# Reading a minibinder interface on the ribonuclease P protein

The target is the protein component of ribonuclease P from Flavobacteriaceae: MKNRFNKTEKLKSKTLIASLFSEGQSVSAYPLRLVYLKIPLSERSQLKVGVSVPKRHFKKAVDRNHIKRLLREGYRLNKVAYFNNIETSYAFMILYIGKKGTTFDEIHTKTQRLFEAFLKKTAP

The starting design is a minibinder of 66 residues: DEDELDKLIKEYEEVADKSHNEDSDRIEIQPLLYQVAADDDDEDSKELAKKFRRTLLKSLKKYLNQ

A model of the two together, with the target as the first chain:
């Protein structure tokens, strides 16, 4: 299985974003927060994933885009290990809530902690 | 108004982020998802942000006792 972040995997639905706003739940592994919601999809279980870095804290687009790239890479490199056997579909929004100066190593490590927290909270 | 909402979000962040709670909370999620919608350039996201704004103002005022 390749660690790809496919187009069908990207969270673009405004309806799903609205549902995350009204009904979503979250887990945290500072400086990351995952907002998630169980969803029905037309395919077998899958994830719809978005990433976000707030303009309020990062004024320069280049800085936000850099962190977004790190978030997507963290997801891409860890999704098979953590979500290969999920039984239901989810919408994920992965948010950076930290300060300037993060690194790929921090994002990668905290993504693993974040996904562990998600699986623990959603375990039957 | 946008200036009012920005002020309330700042007040919320000062009060709520003392301990960095891990528990899920409606009030913890709504400001984040508002920013996701508001930061997007496309028109559908801007309309979504307008809808979120009304709910978020009410939630923040209630949480901050205003």
């Amino acid at each position: 299985m390749k660690n790809r972040f496919n187009k069908t995997e990207k969270l673009k639905s405004k309806t799903l974003i609205a549902s995350l706003f009204s009904e979503g739940q979250s887990v945290s592994a500072y400086p990351l927060r995952l907002v998630y919601l169980k969803i029905p999809l037309s395919e077998r279980s899958q994830l719809k994933v978005g990433v976000s870095v707030p303009k309020r804290h990062f004024k320069k687009a280049v800085d936000r885009n850099h962190i977004k790239r790190l978030l997507r890479e963290g997801y891409r490199l860890n999704k098979v290990a953590y979500f290969n056997n999920i039984e239901t579909s989810y919408a994920f929004m992965i948010l950076y809530i930290g300060k300037k100066g993060t690194t790929f190593d921090e994002i990668h490590t905290k993504t693993q902690r974040l996904f562990e927290a998600f699986l623990k909270k959603t375990a039957p | 108004d946008e200036d009012e909402l920005d002020k309330l979000i700042k007040e919320y962040e000062e009060v709520a982020d003392k301990s960095h709670n891990e528990d899920s909370d409606r009030i913890e999620i709504q400001p984040l998802l508002y920013q996701v919608a508001a930061d997007d350039d496309d028109e559908d996201s801007k309309e979504l942000a307008k809808k979120f704004r009304r709910t978020l103002l009410k939630s923040l005022k209630k949480y901050l006792n205003q």

The binder's helix 2 lies across a nonpolar patch formed by target Leu20, Phe21, Val35, Met93 and Leu95, while its helix 3 covers target Ile17, Ala18 and Phe21. Around this patch, acidic binder residues meet the target's positively charged Lys14, Arg33, Lys55 and Arg56.

Every structure and outcome here is computed, and nothing has been measured. Each mutant is made from and compared with the baseline, meaning the best design so far.

## Helix 2 and the nonpolar patch

Q: What does L33M, in the middle of helix 2, do to the starting design?

A: Predicted affinity increases, and this mutant becomes the baseline. Binder Leu33 rests against target Leu20, Phe21 and Val35. Methionine keeps those neighbours and also reaches target Ile17 and Met93. Its longer, unbranched side chain probably fills the space between the target's helix and sheet more completely.

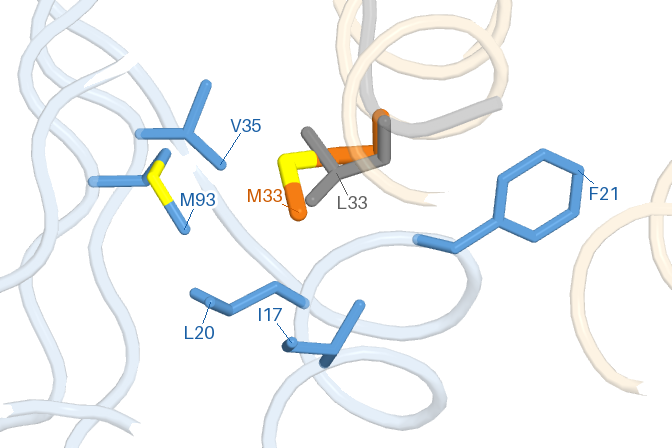
L33M is shown with the old side chain in gray, the new one in orange, and target Ile17, Leu20, Phe21, Val35 and Met93 in blue. Dashes in these pictures mark polar contacts in a single prediction; the text follows the consensus of the predictions, so the two can differ.

Q: With Met33 in place, how does the binder respond to I29T, Q30E and L32Y in the same helix?

A: The mutant scores far below the baseline and is dropped. Binder Thr29 keeps target Val35 but trades Gln25 and Ser26 for Leu95. Tyr32 leaves target Arg33 and reaches Pro54 and Ile97, while Glu30 stays on target Phe21. The binder shifts, and its Met33 loses target Ile17 and Val35. Reshaping this face may unseat the helix, though no single mutation can be blamed.

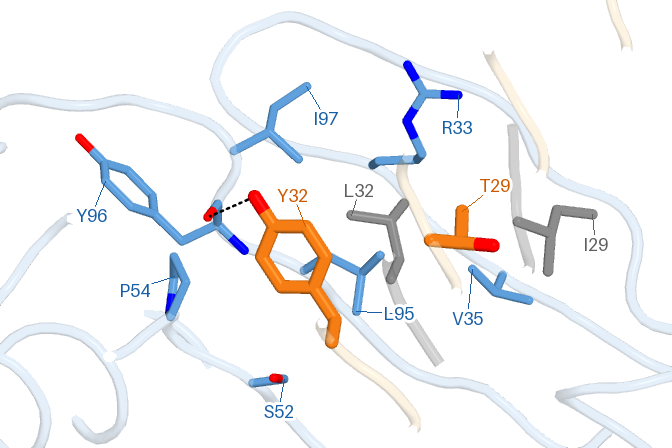
L32Y and I29T appear with target residues including Arg33, Val35, Pro54, Leu95 and Ile97.

Q: What follows from K10D in helix 1, together with F52L and L57I in helix 3?

A: The set is predicted to stabilize the complex, and all three join L33M in the baseline. Binder Lys10 has no lasting partner, whereas Asp10 forms a salt bridge with target Arg56. Leu52 keeps target Phe21 but gives up the phenylalanine's contacts with Ile17 and Ala18. Neither residue at binder position 57 holds a steady contact.

Elsewhere, binder Asp23 gains a salt bridge to target Arg33, and binder Leu56 meets target Phe21. Placing an acid beside an arginine is a plausible source of the gain, but the mutations are not tested separately.

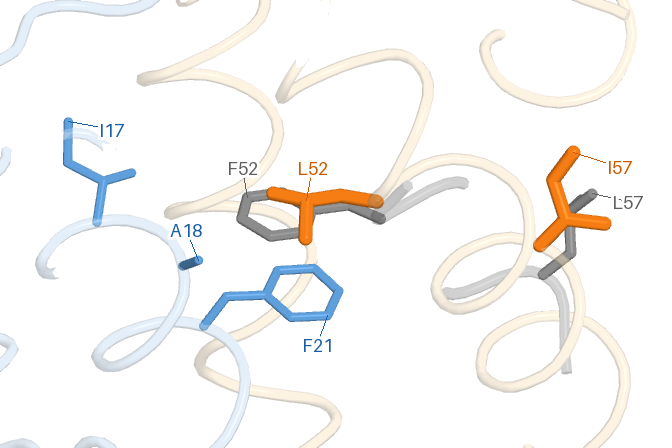
F52L and L57I are shown with target Ile17, Ala18 and Phe21.

Q: How does Q30M, in helix 2, compare with this baseline?

A: It scores below the baseline, so Gln30 stays. Both side chains lie against target Phe21, and the more hydrophobic methionine finds no new partner. Meanwhile, binder Asp23 loses its backbone hydrogen bond to target Ser26 and its salt bridge to Arg33, suggesting that the cost falls on the nearby loop.

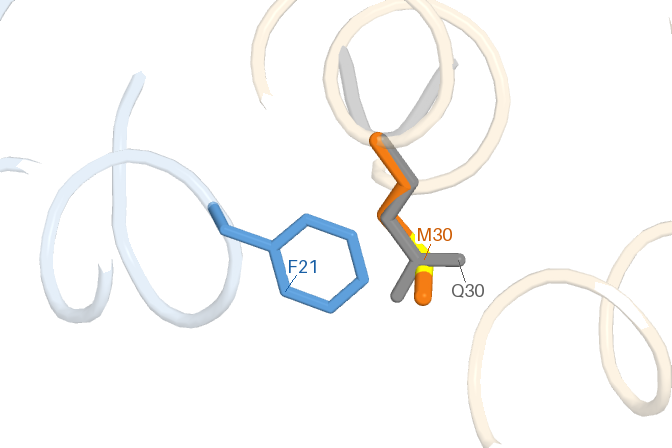
Q30M is shown beside target Phe21.

Q: What happens with R26I and V36P in helix 2, plus D42E in the following loop?

A: Predicted affinity decreases sharply, and the mutant has no reliable placement on the target. In the baseline, Arg26 hydrogen-bonds to the backbone of target Phe21, Ser22 and Gly24, Val36 touches target Ile17 and Met93, and Asp42 pairs with target Lys14. Isoleucine's side chain cannot donate hydrogen bonds, and proline tends to break helices, so either could contribute.

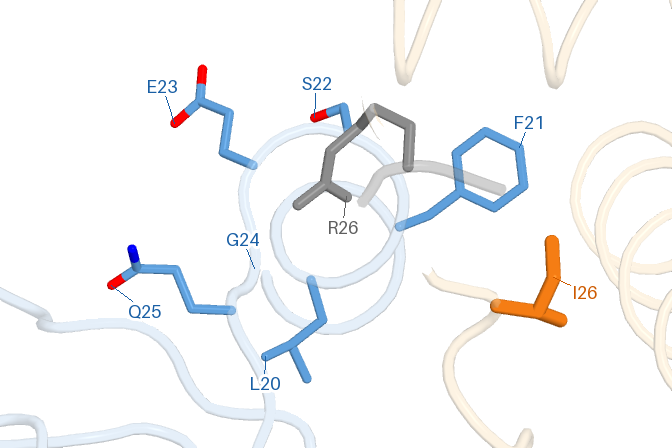
R26I, laid onto the baseline's pose, is shown with the target stretch from Leu20 to Gln25.

Q: Where do I29L in helix 2 and L48N and L52F in helix 3 leave the design?

A: It scores far below the baseline, and its bound arrangement is uncertain. Binder Ile29 normally fits against target Gln25, Ser26 and Val35, and Leu48 covers target Lys14, Ile17 and Ala18. L52F only restores the starting residue beside target Phe21, so the polar Asn48 or the differently branched Leu29 seems a likelier cause.

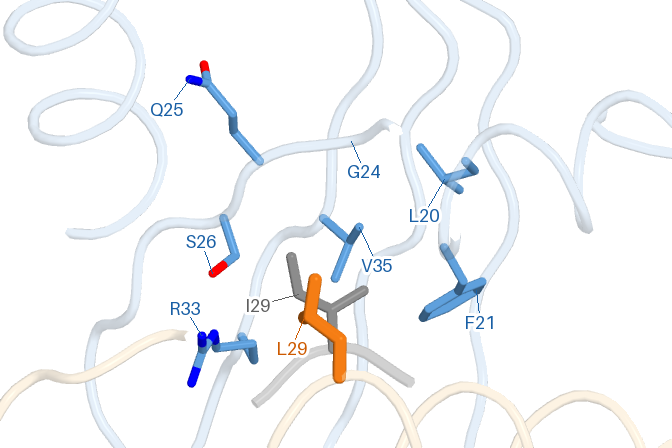
I29L appears among target residues including Phe21, Gln25, Ser26 and Val35.

## The polar rim

Q: What is the effect of D25E, in the loop before helix 2?

A: Predicted affinity decreases, and Asp25 is kept. The aspartate has no regular partner, while the longer glutamate touches target Gln25, hydrogen-bonds to Ser26 and pairs with Lys121. However, binder Asp23 loses its hold on target Arg33 and the backbone of Ser28. The new contacts apparently do not repay those they displace.

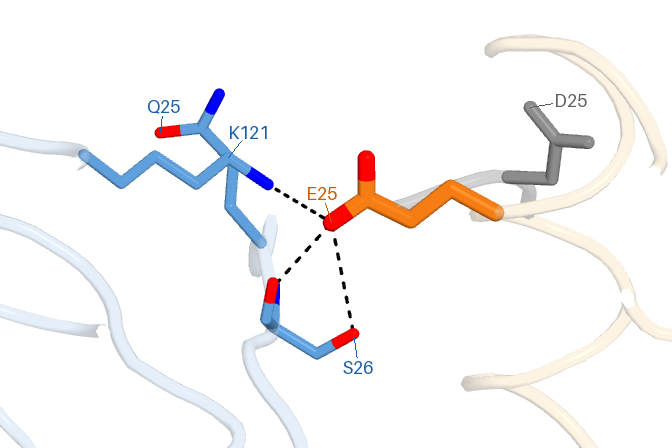
D25E is shown with target Gln25, Ser26 and Lys121.

Q: And what does the same substitution do in helix 1, as D6E?

A: The mutant scores about level with the baseline, which stays in place. Either acid forms a salt bridge with target Arg56, so charge seems to matter more than length here.

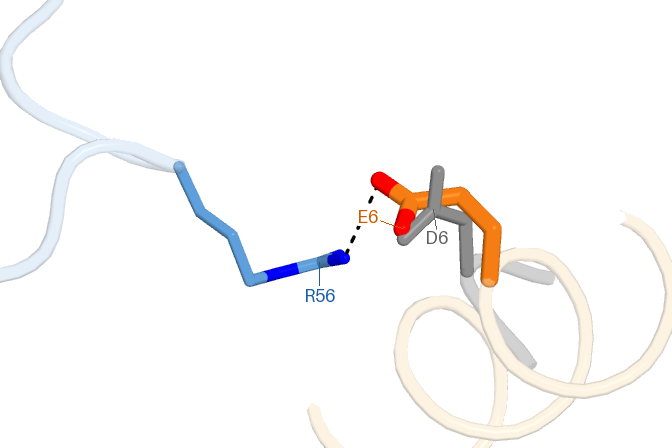
D6E is shown beside target Arg56.

Q: How do R26E and E28G in helix 2 fare alongside T55Q in helix 3?

A: They are predicted to destabilize the complex greatly. Binder Glu26 loses the arginine's hydrogen bonds to the target backbone, and Gly28 has no side chain to pair with target Arg33. Gln55 still leans on target Phe21. Binder Glu13 also loses its hydrogen bond to target His57, as Asp23 does with target Ser26 and Ser28. The contacts point toward the helix 2 mutations without separating them.

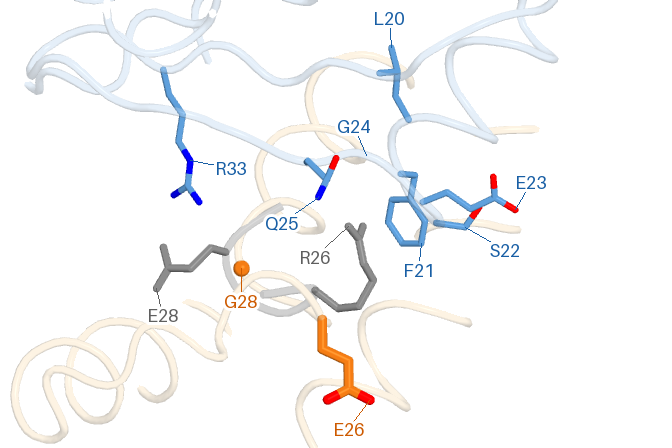
R26E and E28G appear with target Leu20 through Gln25 and Arg33.

## Helix 3 and the ends of helix 2

Q: What does R53A do in helix 3?

A: The mutant scores far below the baseline, and no dependable binding mode emerges. Binder Arg53 has no persistent contact with the target, so the interface does not explain this result. It might support the binder's own fold or charge balance.

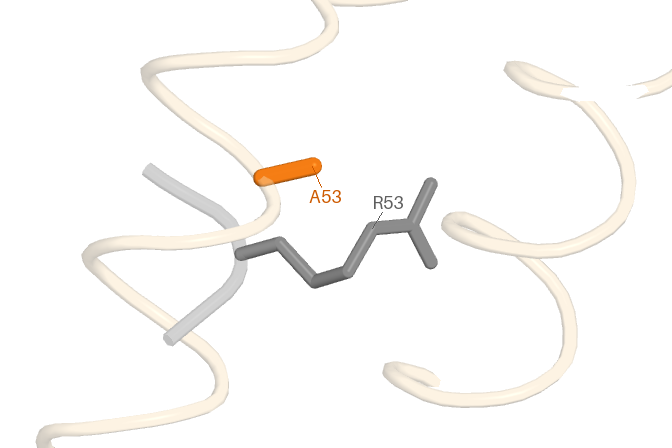
R53A is shown with no target residue close enough to be drawn.

Q: What comes of combining D6L in helix 1 with D39E and D40I, where helix 2 runs into a loop?

A: Predicted affinity decreases steeply. Binder Leu6 gives up the salt bridge to target Arg56, and Ile40 gives up the one to target Lys14, only grazing Ile17. Glu39 keeps a hydrogen bond to the backbone of target Lys55 but loses the aspartate's other contacts there. Binder Glu13 and Asp23 lose hydrogen bonds too. Nonpolar side chains are probably poor replacements for acids along this basic rim.

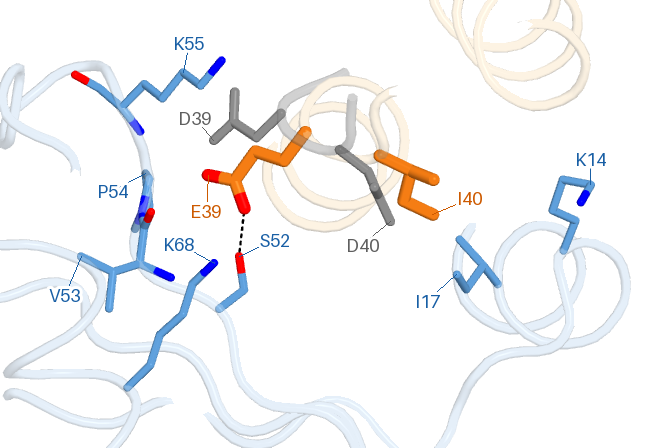
D39E and D40I appear with target residues including Lys14, Ile17 and Lys55.

Q: How does the binder take T55F, in helix 3?

A: This mutation is predicted to destabilize the complex. Threonine and phenylalanine both touch target Phe21, so the ring adds no partner. Binder Asp23 loses bonds to target Ser26 and Arg33, and Leu32 parts from target Ile97. The extra bulk may alter how the binder sits.

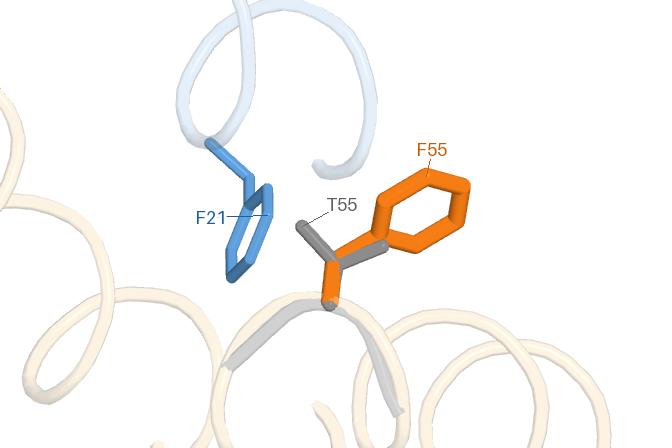
T55F is shown next to target Phe21.

Q: What about R26K, at the start of helix 2?

A: Predicted affinity decreases greatly, and the binder can no longer be placed with confidence. Its Arg26 lies along target Ser22 and Glu23 and bonds to the backbone of Phe21, Ser22 and Gly24, where a target helix ends. Lysine keeps the charge but lacks the broad, flat guanidinium group, which suggests that hydrogen-bond geometry is what this site needs.

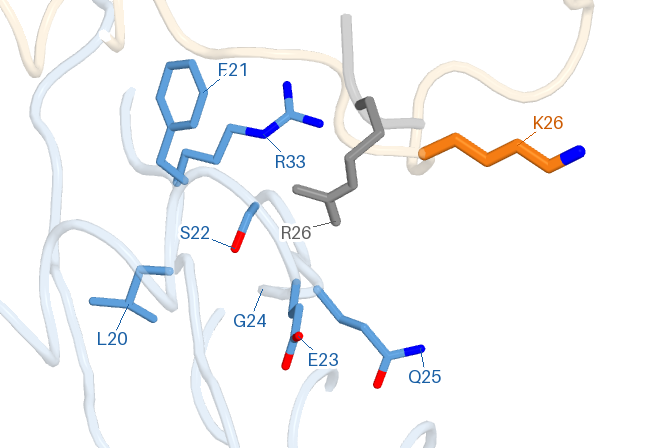
R26K, laid onto the baseline's pose, is shown with target Leu20 through Gln25 and Arg33.

Q: What is the result of L52D, in helix 3?

A: The mutant scores far below the baseline and has no well-defined position on the target. Binder Leu52 sits against target Phe21, as the starting phenylalanine does. Aspartate would bring a charge to that nonpolar surface, probably shedding water with no partner to compensate.

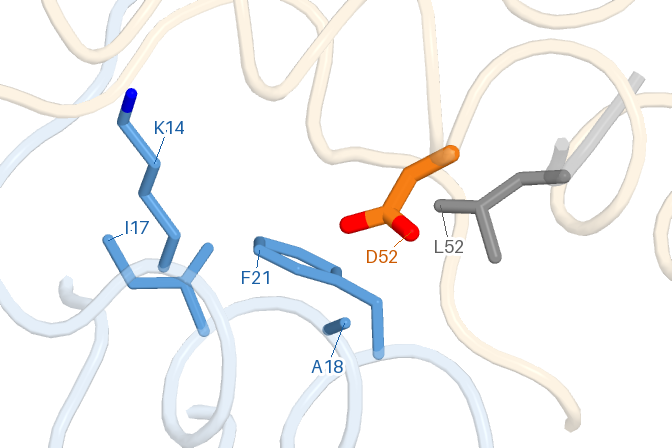
L52D appears with target Lys14, Ile17, Ala18 and Phe21.

## The target's strands and the face of helix 2

Q: How do D23Q in the first loop, Y34W in helix 2 and R53A in helix 3 behave together?

A: They are predicted to destabilize the complex severely, leaving its geometry unresolved. In the baseline, Asp23 hydrogen-bonds to target Ser26 and Ser28, touches Val27 and pairs with Arg33, while Tyr34 only brushes target Phe21. Glutamine cannot make that salt bridge. Yet R53A causes a large drop alone, so this mutant says little about the other two mutations.

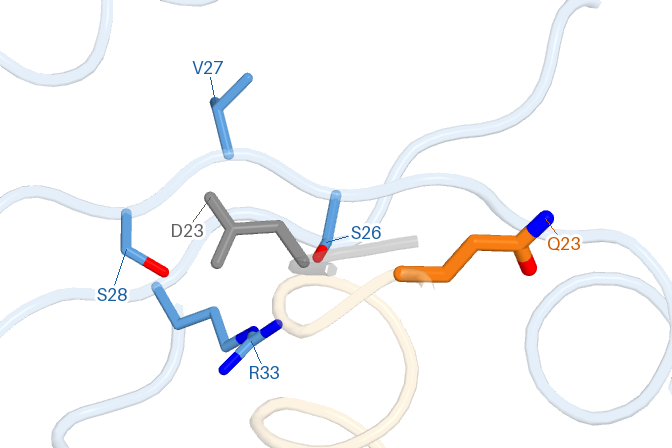
D23Q, laid onto the baseline's pose, is shown with target Ser26, Val27, Ser28 and Arg33.

Q: What do I29F and Q30W in helix 2 do when joined by the loop mutation D42E?

A: Predicted affinity decreases by a wide margin. Binder Phe29 adds target Phe21 and Gly24 to the isoleucine's neighbours, Trp30 loses touch with target Phe21, and Glu42 keeps the salt bridge to target Lys14. The binder moves, gaining some packing, such as Met33 against target Ala18, while its Glu13 and Asp23 lose hydrogen bonds. The large rings may push these polar partners out of alignment.

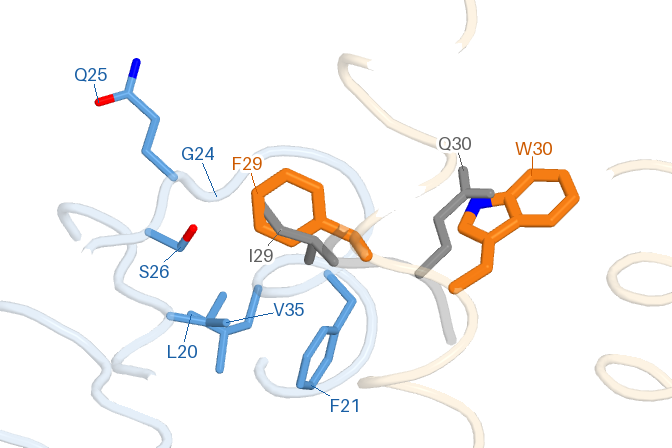
I29F and Q30W appear with target Leu20, Phe21, Gly24, Gln25, Ser26 and Val35.

Q: How does helix 2 respond to Q30I, L32Y and D39A?

A: The mutant scores far below the baseline, with no trustworthy model of the complex. The baseline has Gln30 on target Phe21, Leu32 on target Arg33, Leu95 and Ile97, and Asp39 hydrogen-bonded to target Lys55. Tyrosine may crowd the sheet, and alanine has no side-chain acceptor. Both mutants containing L32Y do poorly, but neither isolates it.

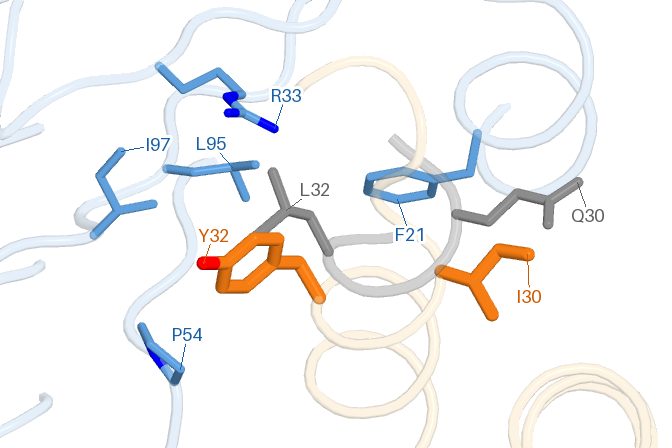
L32Y and Q30I are shown with target Phe21, Arg33, Pro54, Leu95 and Ile97.

Q: What happens when D6Y in helix 1 accompanies S24A and D41E in the loops?

A: Predicted affinity decreases. Binder Tyr6 rests on target Arg56 without a salt bridge, Ala24 loses the serine's hydrogen bonds to target Ser26 and Lys121, and Glu41 still pairs with target Lys55. Binder Gln35 gains a hydrogen bond to target Arg56, but binder Ile9, Glu13 and Asp23 all give up contacts. The losses seem to outweigh that gain.

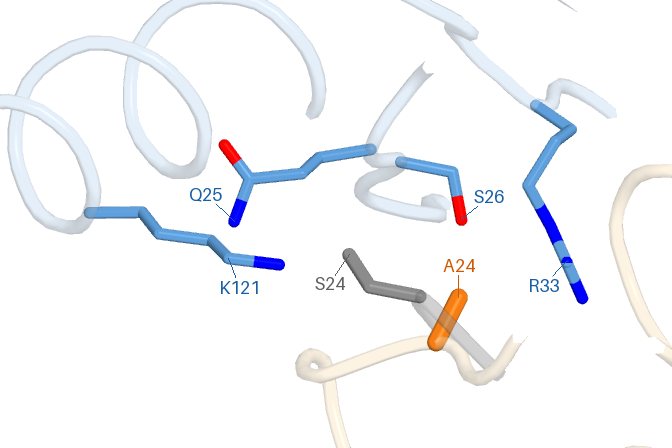
S24A appears with target Gln25, Ser26, Arg33 and Lys121.

Q: What does Q35M do in helix 2?

A: It is predicted to destabilize the complex strongly, and no convincing bound position remains. Binder Gln35 lies against target Arg56. Its polar amide may suit that charged neighbour better than methionine does, but this contact alone does not explain so large an effect.

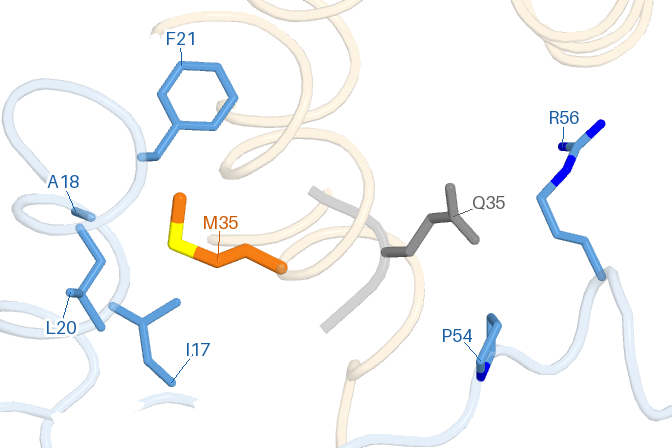
Q35M, laid onto the baseline's pose, is shown with target residues including Phe21, Pro54 and Arg56.

## The whole interface

The best design carries K10D, L33M, F52L and L57I and scores far above the start, with a confidently predicted interface: DEDELDKLIDEYEEVADKSHNEDSDRIEIQPLMYQVAADDDDEDSKELAKKLRRTLIKSLKKYLNQ

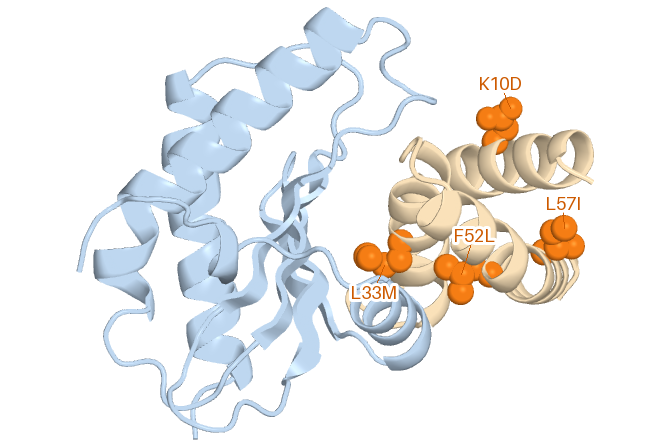
The whole complex is shown with the target in pale blue, the binder in pale orange, and the side chains changed by K10D, L33M, F52L and L57I as orange spheres.

At the centre, the predictions favor nonpolar side chains of moderate size. Binder Met33, the only gain traced to a single mutation, spans the target's helix and sheet, flanked by Ile29, Leu32 and Val36. Binder Leu48, Leu52 and Leu56 cover the target helix bearing Ile17 and Phe21.

At the rim, they favor acids facing basic residues: binder positions 6, 10 and 13 toward target Arg56, 23 and 28 toward Arg33, 39 and 41 toward Lys55, and 40 and 42 toward Lys14. They also favor arginine specifically at binder position 26, and a loop that holds binder Asp23 and Ser24 against the target strand around Ser26. Lost Asp23 contacts recur among lower-scoring mutants, even when the mutation lies elsewhere.

The predictions argue against an acid at binder position 52, methionine in place of Gln30 or Gln35, phenylalanine at 55, glutamate at 25 and alanine in place of Arg53. With less certainty, because these changes come in groups, they also disfavor large rings at 29, 30 and 32, proline in helix 2, and removing acids from the rim.